# Editing a nanobody against a DsrE family protein

The target is a DsrE family protein from Xanthomonadales: MIMRVSVMVLGAPAESSASRLALAVLEAAWAAGAELDTVFLYHKGTYAALNRARQNDEWRRWSQLASAAGLRCVVCRTAWLSQMGAAATEIVPPFRLGGLADWLGACERSDRVLRFGSLS

The binder starts as this nanobody: QVQLVESGGGLVQAGASLRLSCAASGSISSSDIRRMGWYRQAPGKQRELVAAITGDGSIINYADSVKGRFTISRDRAKNMVYLQMNSLKPEDTAVYYCNFWWLAGGRLDFSWGQGTQVTVSS

Folding the sequences together gives this model.
């Protein structure tokens, strides 16, 4: 049985280690033969998809997991709009807007579901 | 830099077989290679995973559309990965790419090949 993994990221890259740890776990899981389903960016985790984050190493790593491992990189629409307000920018690949249905689907398809970060 | 070179593509009729090969060159040890895969991209579509194999060969996964028809394998001594494609269908027409993931300094790195065209006529 091939293990299928999804993760939720709750913390901003600049304020916590949540996205860095999620990337490391997903990369290690892929290297060990797992399938990757979804990373769901929620609350401040949505900051990973900001335009200014495009130049950092983490953006490149998300992009590579999406293209090579088929990782769906979903940003919670409600959280994105709430967090960005008037500064909102267009979401660009590898990220796309989504919602609870995307996360529930990921959980249904996955054998392991992990959460990185907290709601603070 | 690690360079990947695919070969073995071509034009064949439905029902035929092809074997794709991918060779990795450059300064990587076979023990550092953690995962290899074959991907394909049809016109107007995103690149999709076809088959992947772990560096030690212990875990293999296939897209549902190719299970039972395609077989991925590797030659550890030559840093090569293969895709045996049997019972080819017109919907298998795509550019096929290989991809290697390896450890470099405690982090995973990766490289893509240039692609090889597979065309299956009805």
């Amino acid at each position: 049985m091939i293990m299928r993994v999804s993760v939720m990221v709750l913390g901003a890259p600049a304020e916590s280690s949540a996205s860095r740890l999620a990337l490391a776990v997903l990369e290690a899981a892929w290297a060990a033969g797992a399938e990757l389903d979804t990373v769901f960016l929620y609350h401040k985790g949505t900051y990973a998809a900001l335009n200014r984050a495009r130049q950092n190493d983490e953006w490149r790593r998300w992009s590579q997991l999406a293209s090579a491992a088929g990782l769906r990189c979903v940003v919670c629409r409600t959280a994105w709009l709430s967090q960005m307000g008037a500064a909102a920018t267009e979401i660009v690949p590898p990220f796309r807007l989504g919602g609870l249905a995307d996360w529930l689907g990921a959980c249904e398809r996955s054998d392991r579901v992990l959460r990185f970060g907290s709601l603070s | 830099q690690v360079q990947l070179v695919e070969s073995g593509g071509g034009l064949v009729q439905a029902g035929a077989s092809l074997r794709l090969s991918c060779a990795a060159s450059g300064s990587i040890s076979s023990s550092d290679i953690r995962r290899m895969g074959w991907y394909r991209q049809a016109p107007g579509k995103q690149r999709e995973l076809v088959a992947a194999i772990t560096g030690d060969g212990s875990i293999i996964n296939y897209a549902d559309s190719v299970k039972g028809r395609f077989t991925i394998s590797r030659d550890r001594a030559k840093n090569m990965v293969y895709l045996q494609m049997n019972s080819l269908k017109p919907e298998d027409t795509a550019v096929y790419y290989c991809n290697f993931w390896w450890l470099a300094g405690g982090r995973l790195d990766f490289s893509w090949g240039q692609g090889t065209q597979v065309t299956v006529s009805s």

The site is mostly helical. One target helix supplies E27, W30 and A31 and runs into a loop at G33 and A34, with I2 nearby. A second helical stretch spans D57 to A68. The nanobody sets CDR1 and CDR2 by the end of the first helix, lays CDR3 across both, and rests framework Y39 and W112 against target A68.

Numbering is sequential along each chain and follows no antibody scheme. All structures and outcomes here are computed: a prediction, not an assay, decides each verdict. Each design is compared with the parent sequence, meaning the best one so far.

## R35M and N99F

Binder R35, in CDR1, hydrogen bonds to the backbone of target W30, G33 and A34, while N99, in CDR3, only grazes target A68. As long as R35M and N99F are both included, the binder is predicted to fall far short of the parent sequence, so neither is kept.

The variant cannot be placed reliably on the target. Methionine cannot donate arginine's hydrogen bonds, and phenylalanine may crowd the interface, so either edit could be responsible.

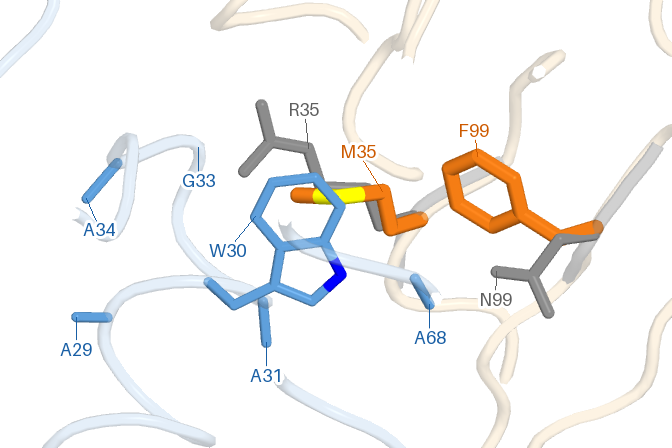
R35M and N99F laid onto the parent's pose near target W30, G33, A34 and A68, with old side chains gray, new ones orange and target residues blue. Here and below, any dashes link polar atoms that lie close in one sampled model; the discussion ignores those that don't recur across predictions.

## W102Y

Binder W102 sits in CDR3 and makes no lasting contact with the target. It seems from the prediction that the W102Y variant binds more strongly than the parent sequence, and it becomes the new parent.

The tyrosine makes no lasting contact either. Elsewhere, binder R35 picks up target A31, and binder N61 eases away from target I2. A smaller ring may let the loop settle differently, but the contacts offer no direct explanation.

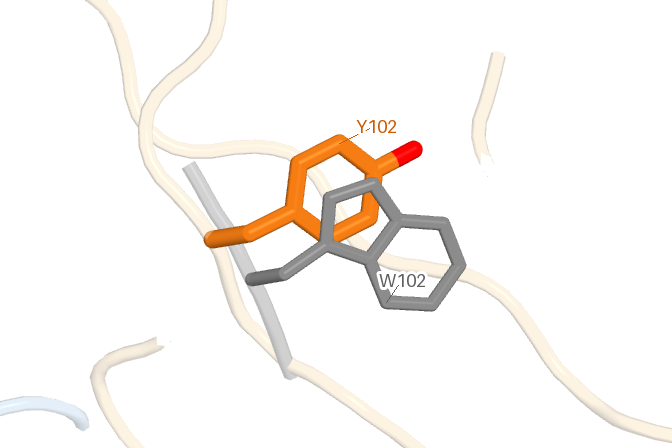
W102Y, with no target residue close enough to draw.

## R35D and L108S

Binder R35 now bonds to the backbone of target W30 and A34, and L108, in CDR3, lies against target E27, A28 and A31. Variant R35D/L108S is predicted to be strongly affinity-lowering and is dropped.

No dependable pose emerges. Aspartate is short, negative and unable to donate to backbone carbonyls, while serine gives up most of leucine's nonpolar surface. Both are plausible costs.

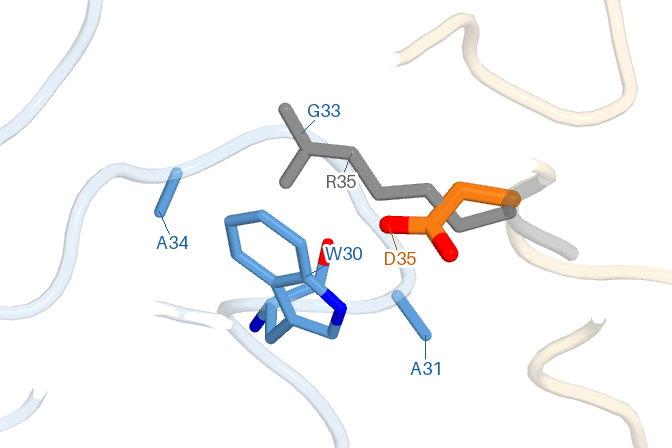
R35D laid onto the parent's pose beside target W30, A31, G33 and A34.

## R34P

Binder R34, in CDR1, rests on target A31. With R34P included, the binder is expected to underperform the parent sequence, so arginine stays.

Proline still meets target A31, but binder L108 no longer does. Proline restricts the backbone and lacks an amide hydrogen, so it may reshape CDR1 enough to disturb the neighbouring packing.

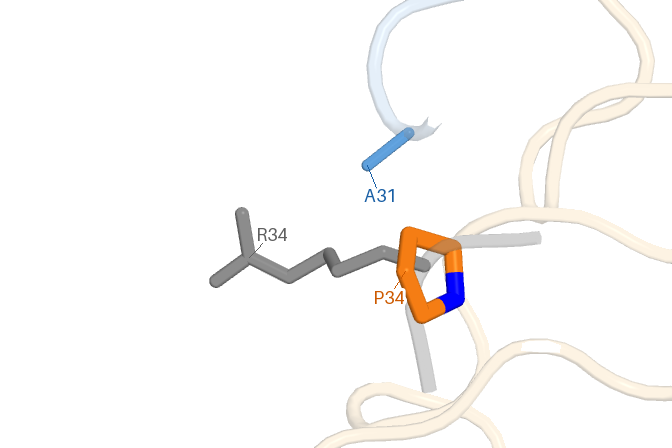
R34P beside target A31.

## D109E and F110Y

In the binder's CDR3, D109 brushes target R60, and F110 leans on target R60 and Q64. The D109E/F110Y variant seems, as modelled, to bind about as strongly as the parent sequence, which stays in place.

E109 finds no steady partner, and Y110 retains only target Q64. Binder W101 loses Q64, while binder R107 is no longer close to the like charge of target R61. Less repulsion may offset less packing.

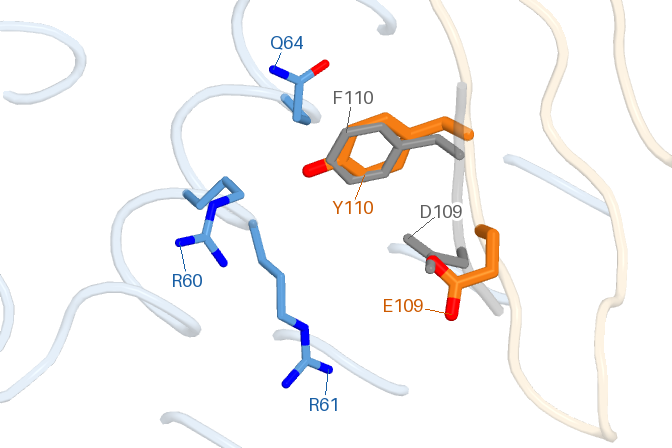
D109E and F110Y near target R60, R61 and Q64.

## I59Y and N61T

In the binder's CDR2, I59 contacts target I2 and G33, and N61 skims target I2 and E35. Variant I59Y/N61T is computed to be affinity-preserving and is not carried forward.

Y59 keeps target G33 but loses I2, and T61 remains as peripheral as the asparagine. Binder R107 again parts from target R61. This edge of the interface appears to tolerate some change of shape.

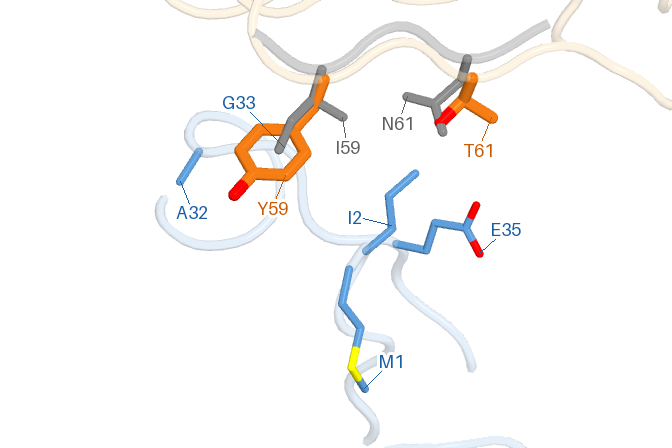
I59Y and N61T near target I2, G33 and E35.

## L108I and F110Y

Binder L108 covers target E27, A28 and A31, while F110 lies against target R60 and Q64. As long as L108I and F110Y are included together, the binder is predicted to outbind the parent sequence, and both are carried forward.

I108 keeps target E27 and A31, Y110 keeps target Q64, and binder W101 loses Q64. These contacts do not explain the gain. The branching of isoleucine may fit the helix better, and F110Y brings no benefit alongside D109E, but neither edit is isolated here.

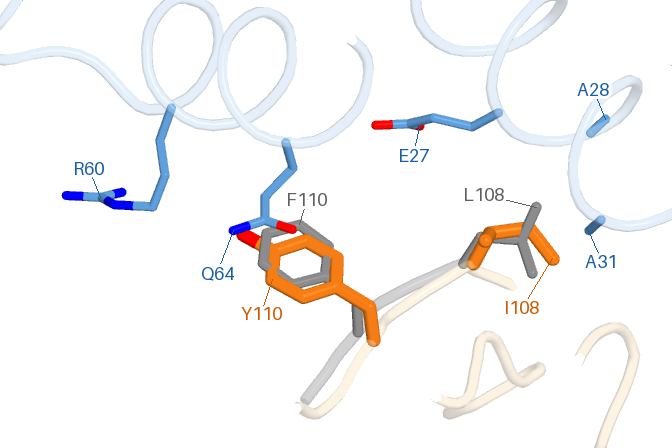
L108I and F110Y with target E27, A28, A31, R60 and Q64.

## I59F and W101L

Binder I59 touches target I2 and G33, and W101, in CDR3, bridges the two helices through target E27, W30, L65 and A68. It seems that the I59F/W101L variant has weaker predicted binding than the parent sequence, and it is set aside.

F59 retains only target G33, and L101 scarcely reaches target W30 and A31. Binder A52, Y110 and W112 gain contacts with target W30, A68 and S67 respectively, while binder I108 loses A31. Leucine probably cannot fill the space left by the broad indole ring, although I59F may share the blame.

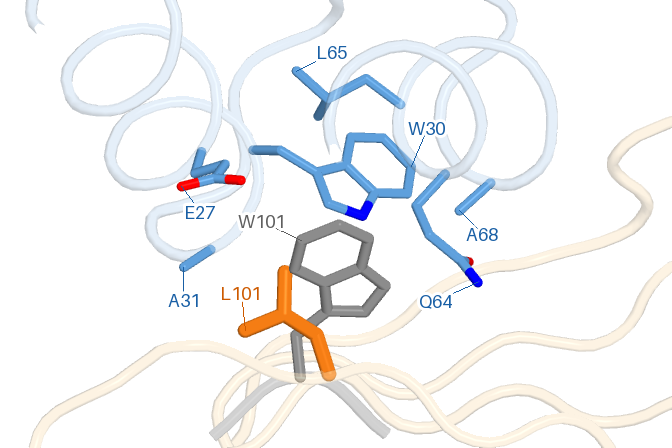
W101L among target E27, W30, A31, Q64, L65 and A68.

## R35K

Binder R35 bonds to the backbone of target W30 and A34 and lies along W30, A31 and G33. Variant R35K is predicted to be affinity-lowering, so the parent sequence stands.

Lysine keeps the bond to target W30 and the packing against W30 and A31, but loses G33 and A34. Positive charge alone appears insufficient. Carbonyls are often exposed where a helix ends, and arginine's flat guanidinium group probably bridges them better than a single amine can.

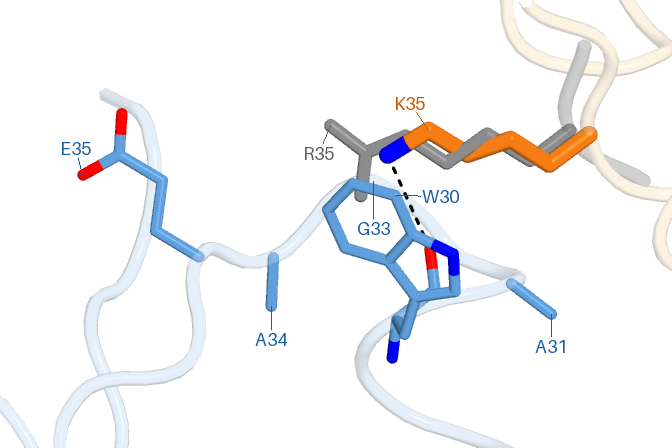
R35K beside target W30, A31, G33 and A34.

## Y110L

Binder Y110 rests against target Q64. With Y110L included, the binder is expected to track the parent sequence closely, and the edit is not adopted.

Leucine keeps that contact. Binder W101 trades target E27 for Q64, and binder W112 loses a hydrogen bond to Q64. An aromatic ring therefore looks dispensable at position 110.

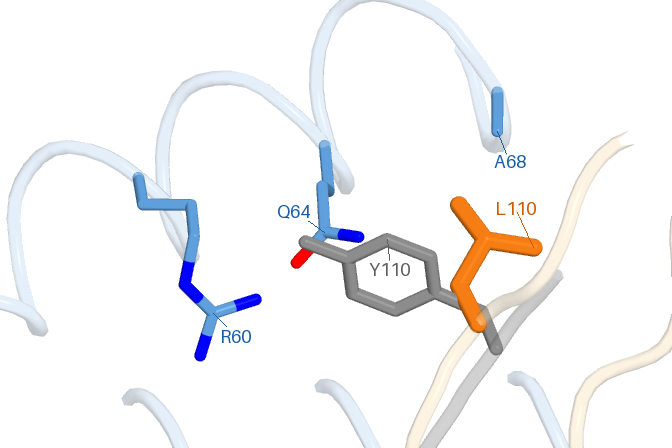
Y110L near target R60, Q64 and A68.

## N99Y

Binder N99 makes only glancing contact with target A68. The N99Y variant appears, in the prediction, to bind far less strongly than the parent sequence and is discarded.

Tyrosine reaches target W30, while binder R35 loses target A31. The ring may intrude on the surface that R35 and W101 already use, so an added contact need not help. The result also suggests that N99F could contribute to the earlier loss with R35M.

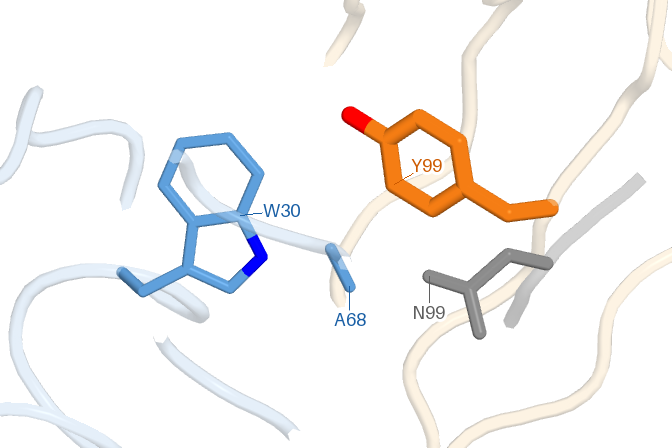
N99Y with target W30 and A68.

## R35V and Y110Q

Binder R35 holds the target backbone at W30 and A34, and Y110 contacts target Q64. Variant R35V/Y110Q is computed to be severely affinity-lowering, and the parent sequence is retained.

The pose is too uncertain to read contacts from. Valine has neither the reach nor the hydrogen bond donors of arginine. Since position 110 accepts leucine, R35V is the likelier cause, though the pair cannot prove it.

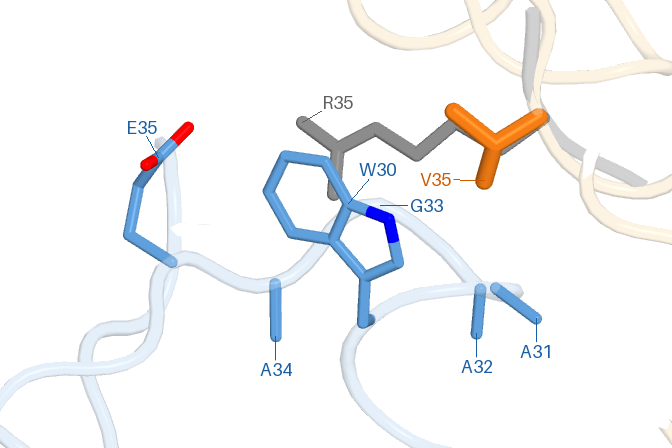
R35V laid onto the parent's pose near target W30, A31, G33 and A34.

## R35F and I108Q

Binder R35 sits over the end of the target's first helix, and I108 meets that helix at E27 and A31. As long as R35F and I108Q are included, the binder is predicted to underperform the parent sequence by a wide margin, so both are dropped.

No convincing arrangement of the complex results. Phenylalanine offers the backbone no hydrogen bonds, and glutamine puts a polar amide by the methyl group of target A31. Each could loosen the hold on this helix.

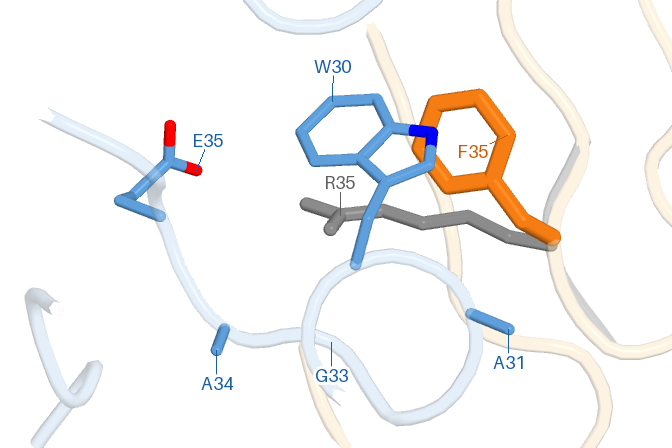
R35F laid onto the parent's pose beside target W30, A31, G33 and A34.

## R35Y and Y110T

Binder R35 spans target W30, A31, G33 and A34, while Y110 leans on target Q64. It seems that the R35Y/Y110T variant, as modelled, binds much more weakly than the parent sequence, and it is not kept.

Its placement on the target is unresolved. Tyrosine can donate a hydrogen bond, but a hydroxyl on a rigid ring is unlikely to reproduce arginine's geometry. A cost from threonine cannot be excluded.

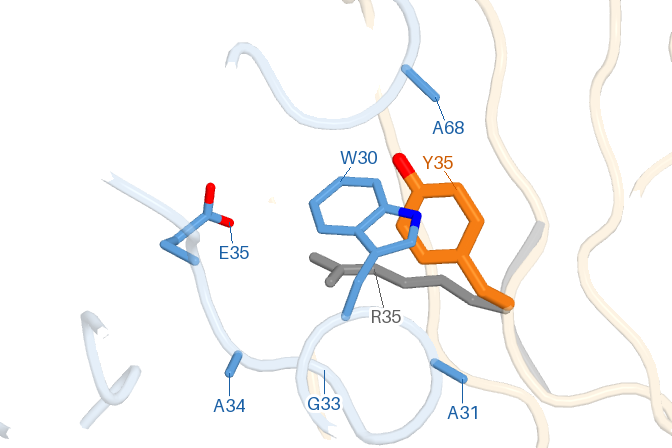
R35Y laid onto the parent's pose near target W30, G33, A34 and A68.

## N61S and Y110A

Binder N61 just reaches target I2, and Y110 lies against target Q64. Variant N61S/Y110A is predicted to be affinity-enhancing, and both edits are kept.

S61 has no persistent contact, and A110 only grazes target Q64. However, binder D109 now forms a salt bridge with target R60, and binder W101 exchanges target E27 for Q64. Removing the ring may make room for that salt bridge, but the contribution of N61S cannot be separated.

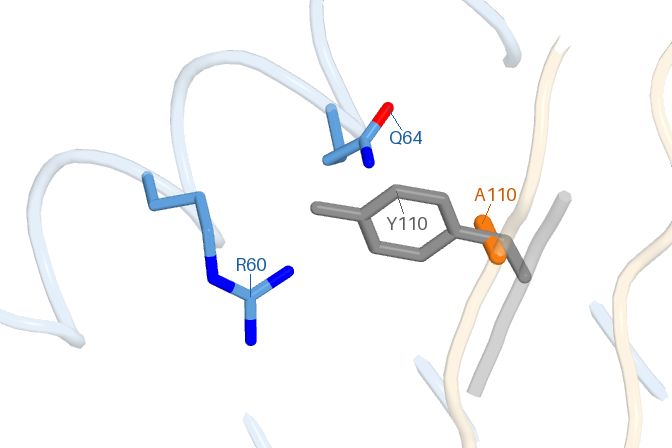
Y110A near target R60 and Q64.

## W102Y, L108I, N61S and F110A together

The best design overall carries these edits relative to the start: QVQLVESGGGLVQAGASLRLSCAASGSISSSDIRRMGWYRQAPGKQRELVAAITGDGSIISYADSVKGRFTISRDRAKNMVYLQMNSLKPEDTAVYYCNFWYLAGGRIDASWGQGTQVTVSS

It is predicted to bind far better than the starting nanobody, and its interface is modelled with confidence.

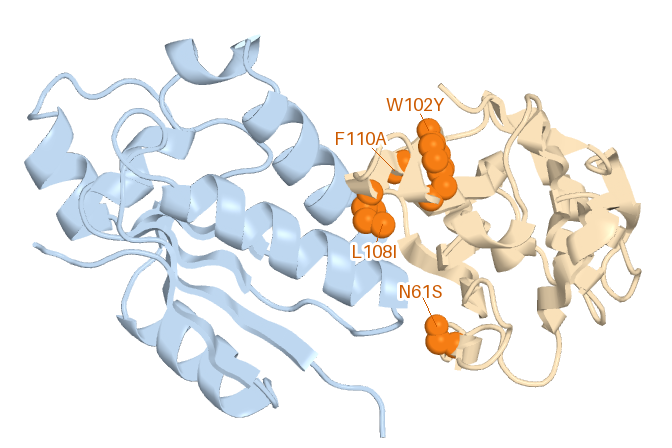
The final complex, with the target pale blue, the binder pale orange and side chains that differ from the start as orange spheres.

## What this target wants from a binder

The predictions favor arginine at binder position 35, bonded to the target backbone at W30 and A34. Even lysine falls short. They also favor a broad aromatic at 101 to span the helices and a branched nonpolar residue at 108 against target E27 and A31, though both preferences rest on paired edits.

Around this core, binder R107 and D109 form salt bridges with target D57 and R60, and binder Y39 and W112 hydrogen bond to the target's A68 backbone and Q64. None of these is tested alone. Binder positions 59, 61 and 110 look more permissive, and the favored combination has small residues at 61 and 110, with tyrosine at 102.

The predictions argue against replacing binder R35, putting proline at 34 or adding a bulky ring at 99, and probably against shrinking 101 or making 108 polar.